# Design review: an antibody Fv against a mouse C1r-B Sushi domain

The target was a Sushi domain from the mouse complement C1r-B subcomponent. The binding site lay across its strands, neighbouring loops and a short helical stretch.

Target sequence: KNCGQPQSLSNGDFRYITTKGVTTYEASIQYHCHEPYYKMLTRAGSSESMRGIYTCTAQGIWKNEEEGEKMPRCLP

Starting Fv: VH: QVQLVQSGAEVKKPGSSVKVSCKASGYNFTVYEYHWVRQAPGQGLEWMGEINAADGETDYNQRFKGRVTITADESTSTAYMELSSLRSEDTAVYYCARVNKKYYLAIAIWGQGTLVTVSS VL: DIVMTQTPLSLSVTPGQPASISCRSSQSLLDKLGFNLLHWYLQKPGQSPQLLIYEASNRASGVPDRFSGSGSGTDFTLKISRVEAEDVGVYYCMQNVSDRPTFGQGTKLEIK

Predicted starting complex, target first:
């Protein structure tokens, strides 16, 4: 399965963290916010090491361990 | 469990070639790049090159230009590094390695190393 | 290639004392997104290298908090607040901001 181009993030960007341009099953990207002006919305107790990391699932969907299919949010 | 398992130690004569394998297990082989790094006895780490397992594209350290060939076999989930025209200075431990996504872009998963000894 | 220069190349440290290792690069290690792509490794005797610090200042899982990394651009430092016997080995910095990763020469840490 191929998850395709990661969706653009308002007030942030992403980088490929497995292989540049590869969006197939198990490929991973990291979303990040334009700091210091914007910070990623998180909930208390969330894991910092996997924050913003989305992995391509067997269903062809980018998914984060804590946020599921939901895009991250970058807020002032 | 994610692993990179390398082929066993080799003894080679000057002028010959060696091909070291690096078998991946526990994940989708094709989404990573595989790096080769060597270490001569008592010396530091030296990057030799890499292969993108998705498209087969390679990048080599210019010091090894023309002598190193890195390949990948998706069907066996194995990367290979071949070094030709061996010299005694090529005696080293050869490692394969890849990124651990938990640490973003940091290379953090290493094979156990393969000792290649070049002697007459 | 980006040249990585470590100092010192050798350290002999009494247990419990601090240690500091410098890594300087010939070019900035900041990427276009503002990340410092500089990583620190420890190679214990007879072992493969293991990641200590990724992207200048982040400790890898399981690395004790006596290890810390700092710096940006071209100057980076690894500090060990209290050296223990298990810290013996060779420390390397490595950059992968360019397509051709390079390592520092290594710093051998020994117990006095």
């Amino acid at each position: 399965k191929n998850c395709g181009q990661p969706q653009s993030l308002s007030n942030g960007d992403f980088r490929y963290i497995t292989t540049k341009g590869v969006t197939t099953y198990e490929a991973s990207i990291q979303y990040h916010c334009h700091e210091p002006y914007y910070k990623m919305l998180t909930r208390a107790g969330s894991s910092e090491s996997m924050r913003g990391i989305y992995t391509c699932t067997a269903q062809g969907i980018w998914k984060n361990e804590e946020e599921g299919e939901k895009m991250p949010r970058c807020l002032p | 469990q994610v692993q990179l398992v390398q082929s066993g130690a080799e003894v080679k004569k000057p002028g010959s070639s060696v091909k070291v394998s690096c078998k991946a297990s526990g994940y989708n082989f094709t989404v990573y790049e595989y790096h080769w790094v060597r270490q001569a006895p008592g010396q530091g780490l030296e990057w030799m090159g890499e292969i993108n397992a998705a498209d087969g594209e390679t990048d080599y350290n210019q010091r090894f230009k023309g002598r190193v060939t890195i390949t990948a076999d998706e069907s066996t989930s194995t990367a290979y590094m071949e070094l030709s025209s061996l010299r005694s200075e090529d005696t080293a431990v050869y490692y394969c390695a890849r990124v651990n996504k938990k640490y973003y872009l940091a290379i953090a998963i290493w094979g156990q190393g393969t000792l290649v000894t070049v002697s007459s | 290639d980006i040249v990585m220069t470590q100092t010192p190349l050798s350290l002999s440290v009494t247990p419990g004392q601090p240690a500091s290792i410098s890594c300087r690069s010939s070019q900035s290690l900041l990427d276009k997104l503002g990340f410092n792509l500089l990583h620190w490794y420890l190679q214990k005797p007879g072992q493969s290298p293991q990641l200590l610090i990724y992207e200048a200042s982040n400790r890898a899982s399981g690395v004790p908090d006596r290890f810390s990394g700092s710096g940006s651009g071209t100057d980076f430092t690894l500090k060990i607040s209290r050296v223990e016997a298990e810290d013996v080995g060779v420390y390397y910095c490595m950059q992968n901001v360019s397509d051709r990763p390079t390592f520092g020469q290594g710093t051998k840490l020994e117990i006095k």

Binder residues carry H: for the heavy chain or L: for the light chain, target residues have no prefix, and numbering is sequential along each chain. The site included the loop residues I17, T18, T19 and V22, the strand residues D13, R15, E26, S28, Q30 and H32, and the helix at E48 to M50. All structures and binding effects here were computed, and none was measured.

## Round 1

With H:V31P and H:Y104G, predicted affinity fell far below that of the starting design. H:V31 had hydrogen-bonded to T19 through its backbone and rested against V22, E26 and A27, while H:Y104 had covered R15, Q30 and I53. The variant could not be placed reliably, so removal of the aromatic ring was only a plausible cause.

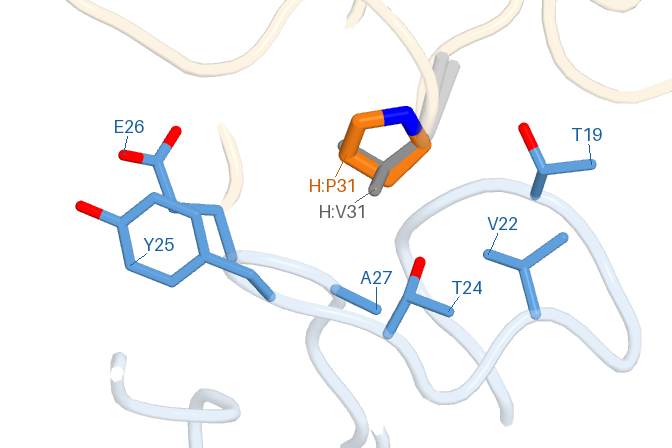
H:V31P near T19, V22, E26 and A27, with the old side chain gray, the new one orange and target residues blue. Only one of the repeated predictions is pictured each time, with dashes for its possible hydrogen bonds; some don't hold up in repeat predictions, and the text doesn't count them.

## Round 2

Should H:N28Y and H:Y104S be made, the prediction ran, recognition would deteriorate sharply. H:N28 had formed hydrogen bonds with the Y25 backbone and, through its own backbone, with E26. No dependable complex emerged. Tyrosine may have been too large for that polar contact, or serine too small to replace the H:Y104 ring.

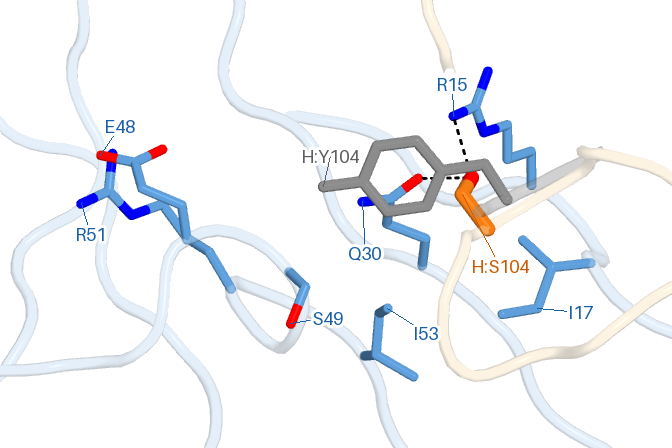
H:Y104S with R15, Q30, S49 and I53.

## Round 3

Evaluating H:E33Y with L:D31P suggested much poorer predicted binding. H:E33 had lain against T19 and bonded to it through the main chain, whereas L:D31 had only grazed R15. The new arrangement was uncertain, leaving both crowding near T19 and a proline-distorted CDR-L1 as possibilities.

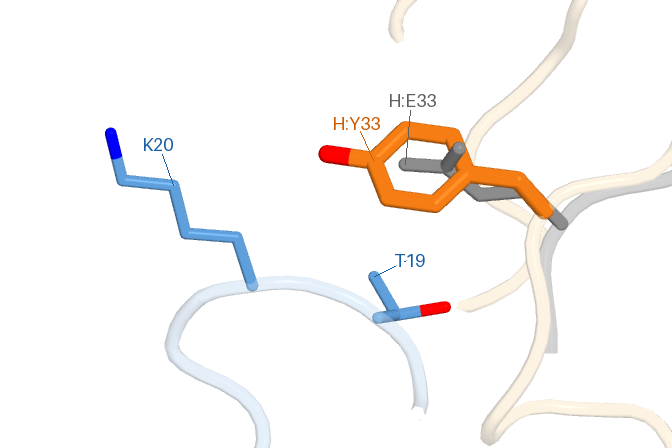
H:E33Y beside T19 and K20.

## Round 4

In the H:Y32R and H:L105I variant, modelled recognition was far poorer. H:Y32 had leaned on T18 and H:L105 on I17, adjacent residues of one target loop. Added charge or shifted side-chain branching could have spoiled that fit, but no trustworthy structure showed it.

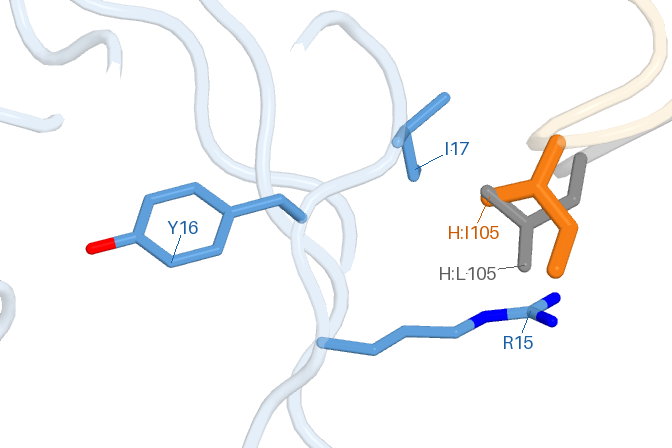
H:L105I near R15, Y16 and I17.

## Round 5

The predicted binding outcome for H:K101N with H:K102T, against the running best, was a large loss. H:K101 had contacted I17 and S28 and hydrogen-bonded to S28 and T55, while H:K102 had scarcely reached S49. Shorter side chains may have fallen short of these partners, although the binding mode was unresolved.

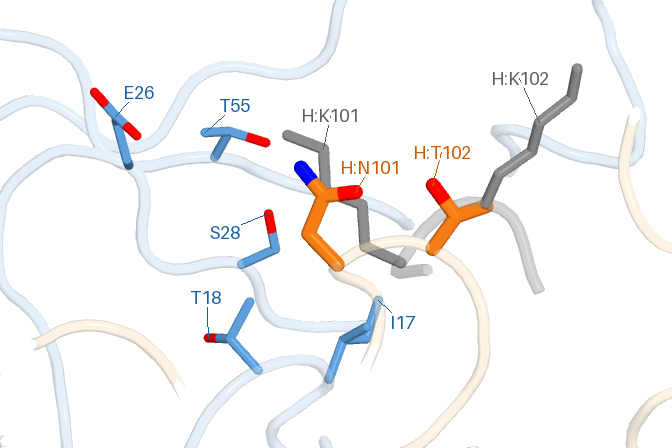
H:K101N and H:K102T with I17, S28 and T55.

## Round 6

With H:N52Y and L:F35Y, affinity was expected to decrease. H:N52 had sat at the edge of T19, and L:F35 against R15 and H32. Both changes added bulk where room may have been limited, but the new contacts could not be assigned. The starting design remained the running best.

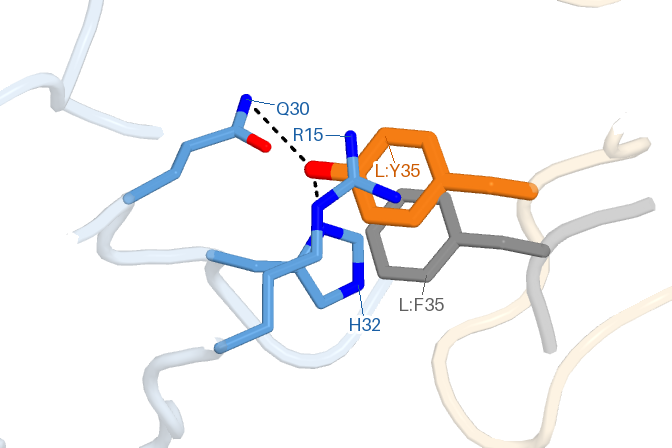
L:F35Y beside R15, Q30 and H32.

## Round 7

When H:K101P and L:L33D were made, predicted recognition improved, and both were carried forward. H:P101 kept the packing on I17 and S28 but gave up lysine's hydrogen bonds, and H:Y104 gained contact with S49. Proline may have held CDR-H3 in a useful shape.

L:L33 had touched D13, R15 and H32. L:D33 kept the H32 contact and brought its negative charge close to that of D13, which did not explain a gain. Neither change could be credited alone.

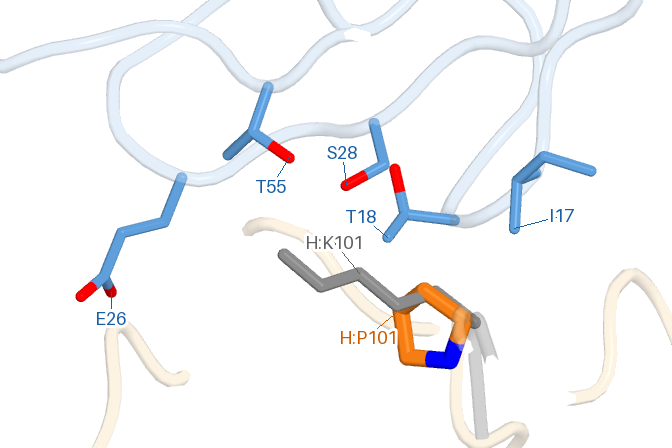
H:K101P with I17, S28 and T55.

## Round 8

Evaluating H:V31P and H:Y104G on the new running best suggested far poorer predicted binding. H:P31 retained the backbone bond to T19 and contact with E26 and A27, but lost V22. H:Y104 had lain against Q30, S49 and I53 and bonded to the backbone of E48 and S49; glycine merely brushed R15 and I17. New contacts from H:N28 to Y25 and L:D33 to H32 did not compensate. The missing tyrosine seemed the likelier cause, though it was not isolated.

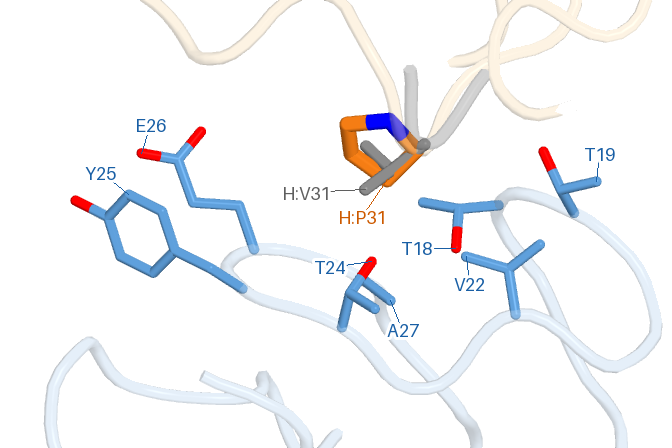
H:V31P among T19, V22, E26 and A27.

## Round 9

In the H:A54Y and H:I107L variant, modelled recognition was better, and it became the running best. Alanine had hardly reached V22, whereas H:Y54 settled against it as H:V31 lost that contact. H:Y104 also gained a hydrogen bond to Q30. Covering the nonpolar V22 with a ring was a reasonable explanation. Neither residue at H:107 touched the target consistently, but an indirect effect remained possible.

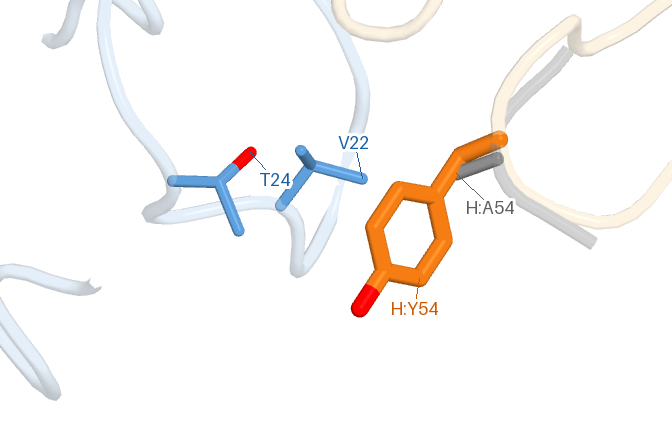
H:A54Y near V22 and T24.

## Round 10

For H:N28H with H:P101T, the computed outcome relative to the running best was a large loss. H:H28 contacted Y25 and E26 and hydrogen-bonded to E26, but lacked asparagine's two bonds involving backbone atoms. H:T101 still met I17 and S28, and H:Y104 added contacts with R15 and I17. The lost bonding geometry or proline's rigidity may have mattered more than the extra packing.

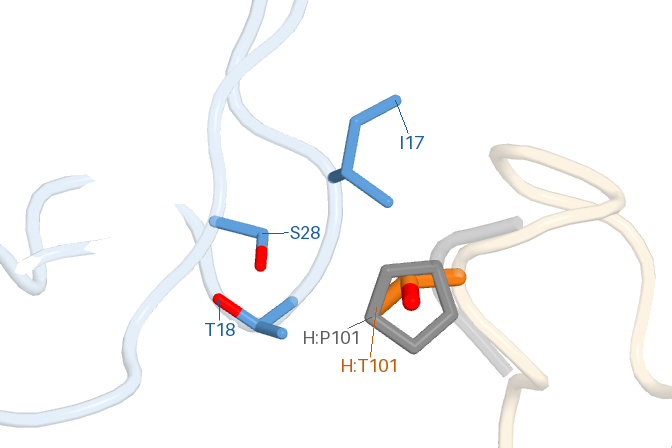
H:P101T with I17, T18 and S28.

## Round 11

With H:V31Y and H:K102N, affinity was predicted to drop steeply. H:V31 had fitted against E26 and A27 with its backbone bonded to T19, and H:K102 had only skimmed S49 and M50. The model settled on no clear complex. Tyrosine may have overfilled the valine's space, although losing the lysine's charge could also have contributed.

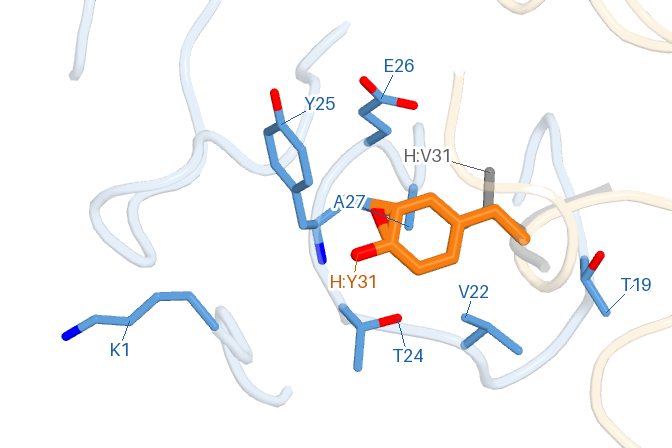
H:V31Y among T19, V22, E26 and A27.

## Round 12

Should H:P101L and L:Y54L be made, the model indicated, recognition would deteriorate greatly. H:P101 had nestled against I17 and S28, while the framework residue L:Y54 had made marginal contact with S49. Without a reliable placement, a looser CDR-H3 or weaker framework support remained conjecture.

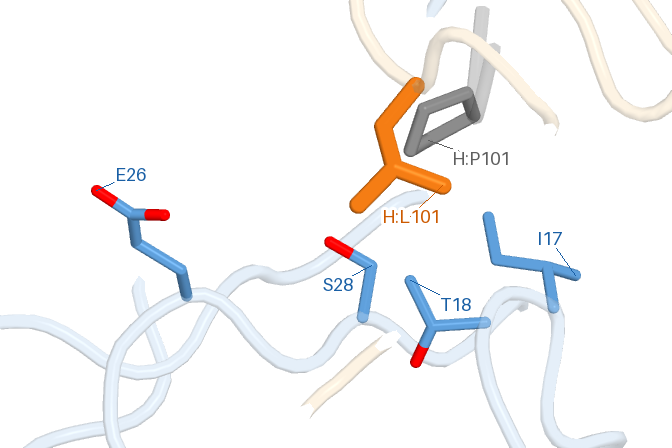
H:P101L near I17, T18, E26 and S28.

## Round 13

Evaluating H:Y27N with H:E33D suggested better predicted binding, and both changes were kept. Position H:27 stayed at the fringe of E26. In the running best, H:E33 had simply rested on T19; H:D33 also hydrogen-bonded to it through both side chain and backbone, and H:Y32 added a backbone bond to the same residue. The shorter acid probably suited the threonine's polar groups better, although its effect was not separated from that of H:Y27N.

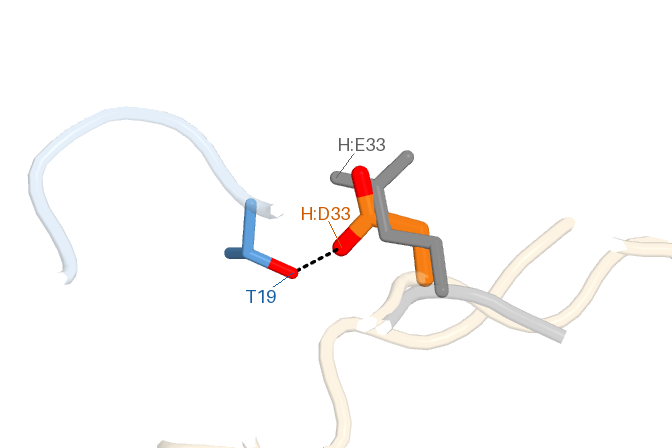
H:E33D beside T19.

## Round 14

In the H:Y32N and L:F35Y variant, predicted recognition was much poorer. H:N32 preserved the backbone bond to T19 but lost the ring's packing on T18. L:Y35 met R15 and H32 as phenylalanine had. The contacts pointed to H:Y32N, but L:F35Y had also been part of the loss in round 6 and could not be cleared.

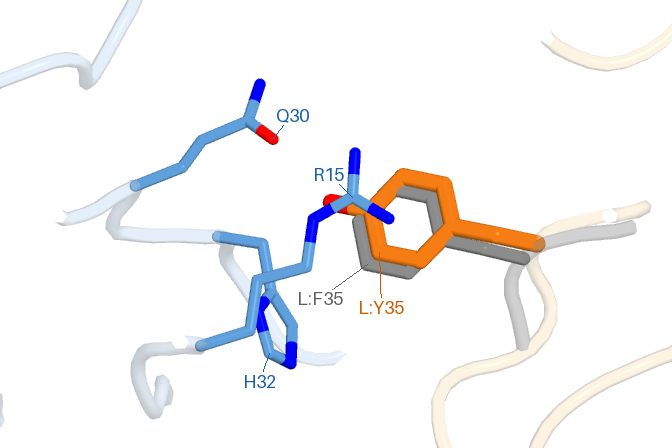
L:F35Y with R15, Q30 and H32.

## Round 15

The modelled binding outcome for H:V99Q with L:E55Y was a large loss against the running best. H:V99 had grazed I17, and glutamine added only faint contact with T18 and T19. L:Y55 gave up glutamate's salt bridge to R15 and hardly engaged R15 or Q30, and H:L105 lost its R15 contact. L:D31 and L:D33 formed bridges to R15 instead, and H:Y32 bonded to E26. This suggested that the placement of the acid mattered, unless glutamine carried a cost of its own.

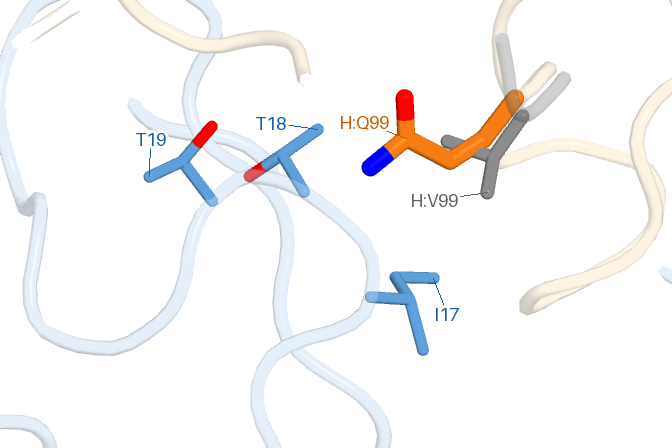
H:V99Q near I17, T18 and T19.

## Round 16

With the reversions H:N27Y and L:D33L, affinity was expected to decrease. H:Y27, like asparagine, only brushed E26. L:L33 regained packing on D13 and R15, kept H32 and removed the like-charge pairing, so the contacts did not account for the loss. At least one of H:N27 and L:D33 apparently helped in some other way.

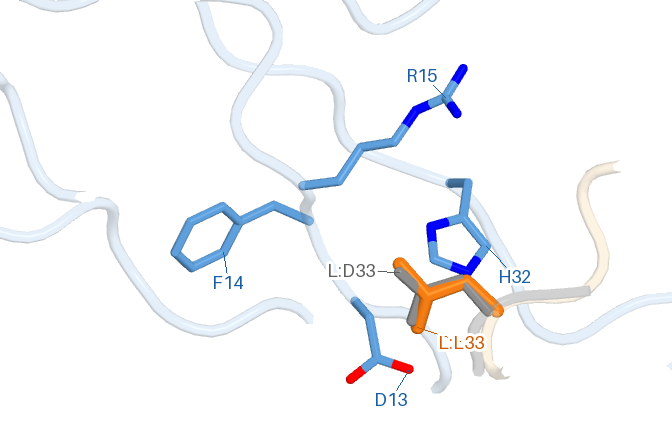
L:D33L beside D13, R15 and H32.

## Round 17

When H:Y54N and L:F35E were made, computed recognition deteriorated severely. H:N54 still touched V22, though with a smaller, more polar side chain. L:E35 lost the ring's packing on R15 and H32, keeping only a glancing contact with R15. L:D31 gained a salt bridge to R15 and L:D33 no longer sat close to D13, but these shifts seemingly could not offset removing two aromatic rings.

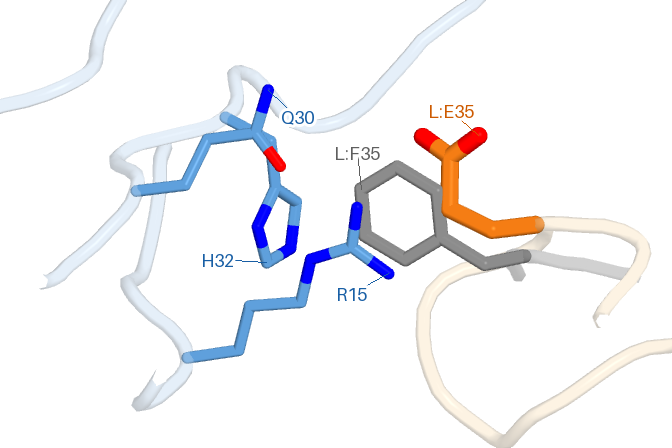
L:F35E with R15, Q30 and H32.

## The final design

The best design overall came from round 13 and was predicted to bind far better than the start. It carried H:Y27N, H:E33D, H:A54Y, H:K101P, H:I107L and L:L33D, and its interface was modelled with confidence.

Final Fv: VH: QVQLVQSGAEVKKPGSSVKVSCKASGNNFTVYDYHWVRQAPGQGLEWMGEINAYDGETDYNQRFKGRVTITADESTSTAYMELSSLRSEDTAVYYCARVNPKYYLALAIWGQGTLVTVSS VL: DIVMTQTPLSLSVTPGQPASISCRSSQSLLDKDGFNLLHWYLQKPGQSPQLLIYEASNRASGVPDRFSGSGSGTDFTLKISRVEAEDVGVYYCMQNVSDRPTFGQGTKLEIK

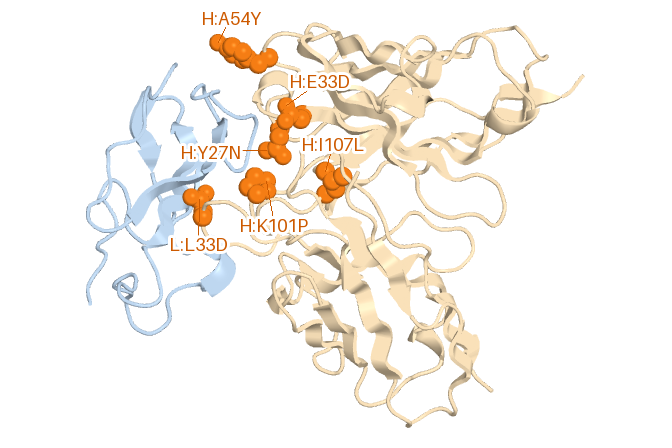
The final complex, with the target pale blue, the binder pale orange and side chains that differ from the start as orange spheres.

## What the target wanted from a binder

Because changes came in pairs, preferences at single positions were inferences. Around T19, the predictions favored backbone hydrogen bonds from H:V31, H:Y32 and H:D33, with a short acid at H:33. Nearby they favored asparagine at H:28 for Y25 and E26, a compact valine at H:31, and aromatic rings at H:32 for T18 and H:54 for V22.

In CDR-H3, they favored proline at H:101 against I17 and S28, tyrosine at H:104 spanning Q30, S49 and I53, and leucine at H:105 against R15 and I17. On the light chain, R15 was best served by glutamate at L:55 and phenylalanine at L:35, which also covered H32. H:N27 and L:D33 were preferred as a pair, for reasons the contacts did not reveal.

The predictions argued against stripping the rings from H:32, H:54, H:104 or L:35, putting bulky residues at H:28, H:31 or H:33, and giving up the L:E55 salt bridge. Contacts gained elsewhere did not rescue variants that lost these features.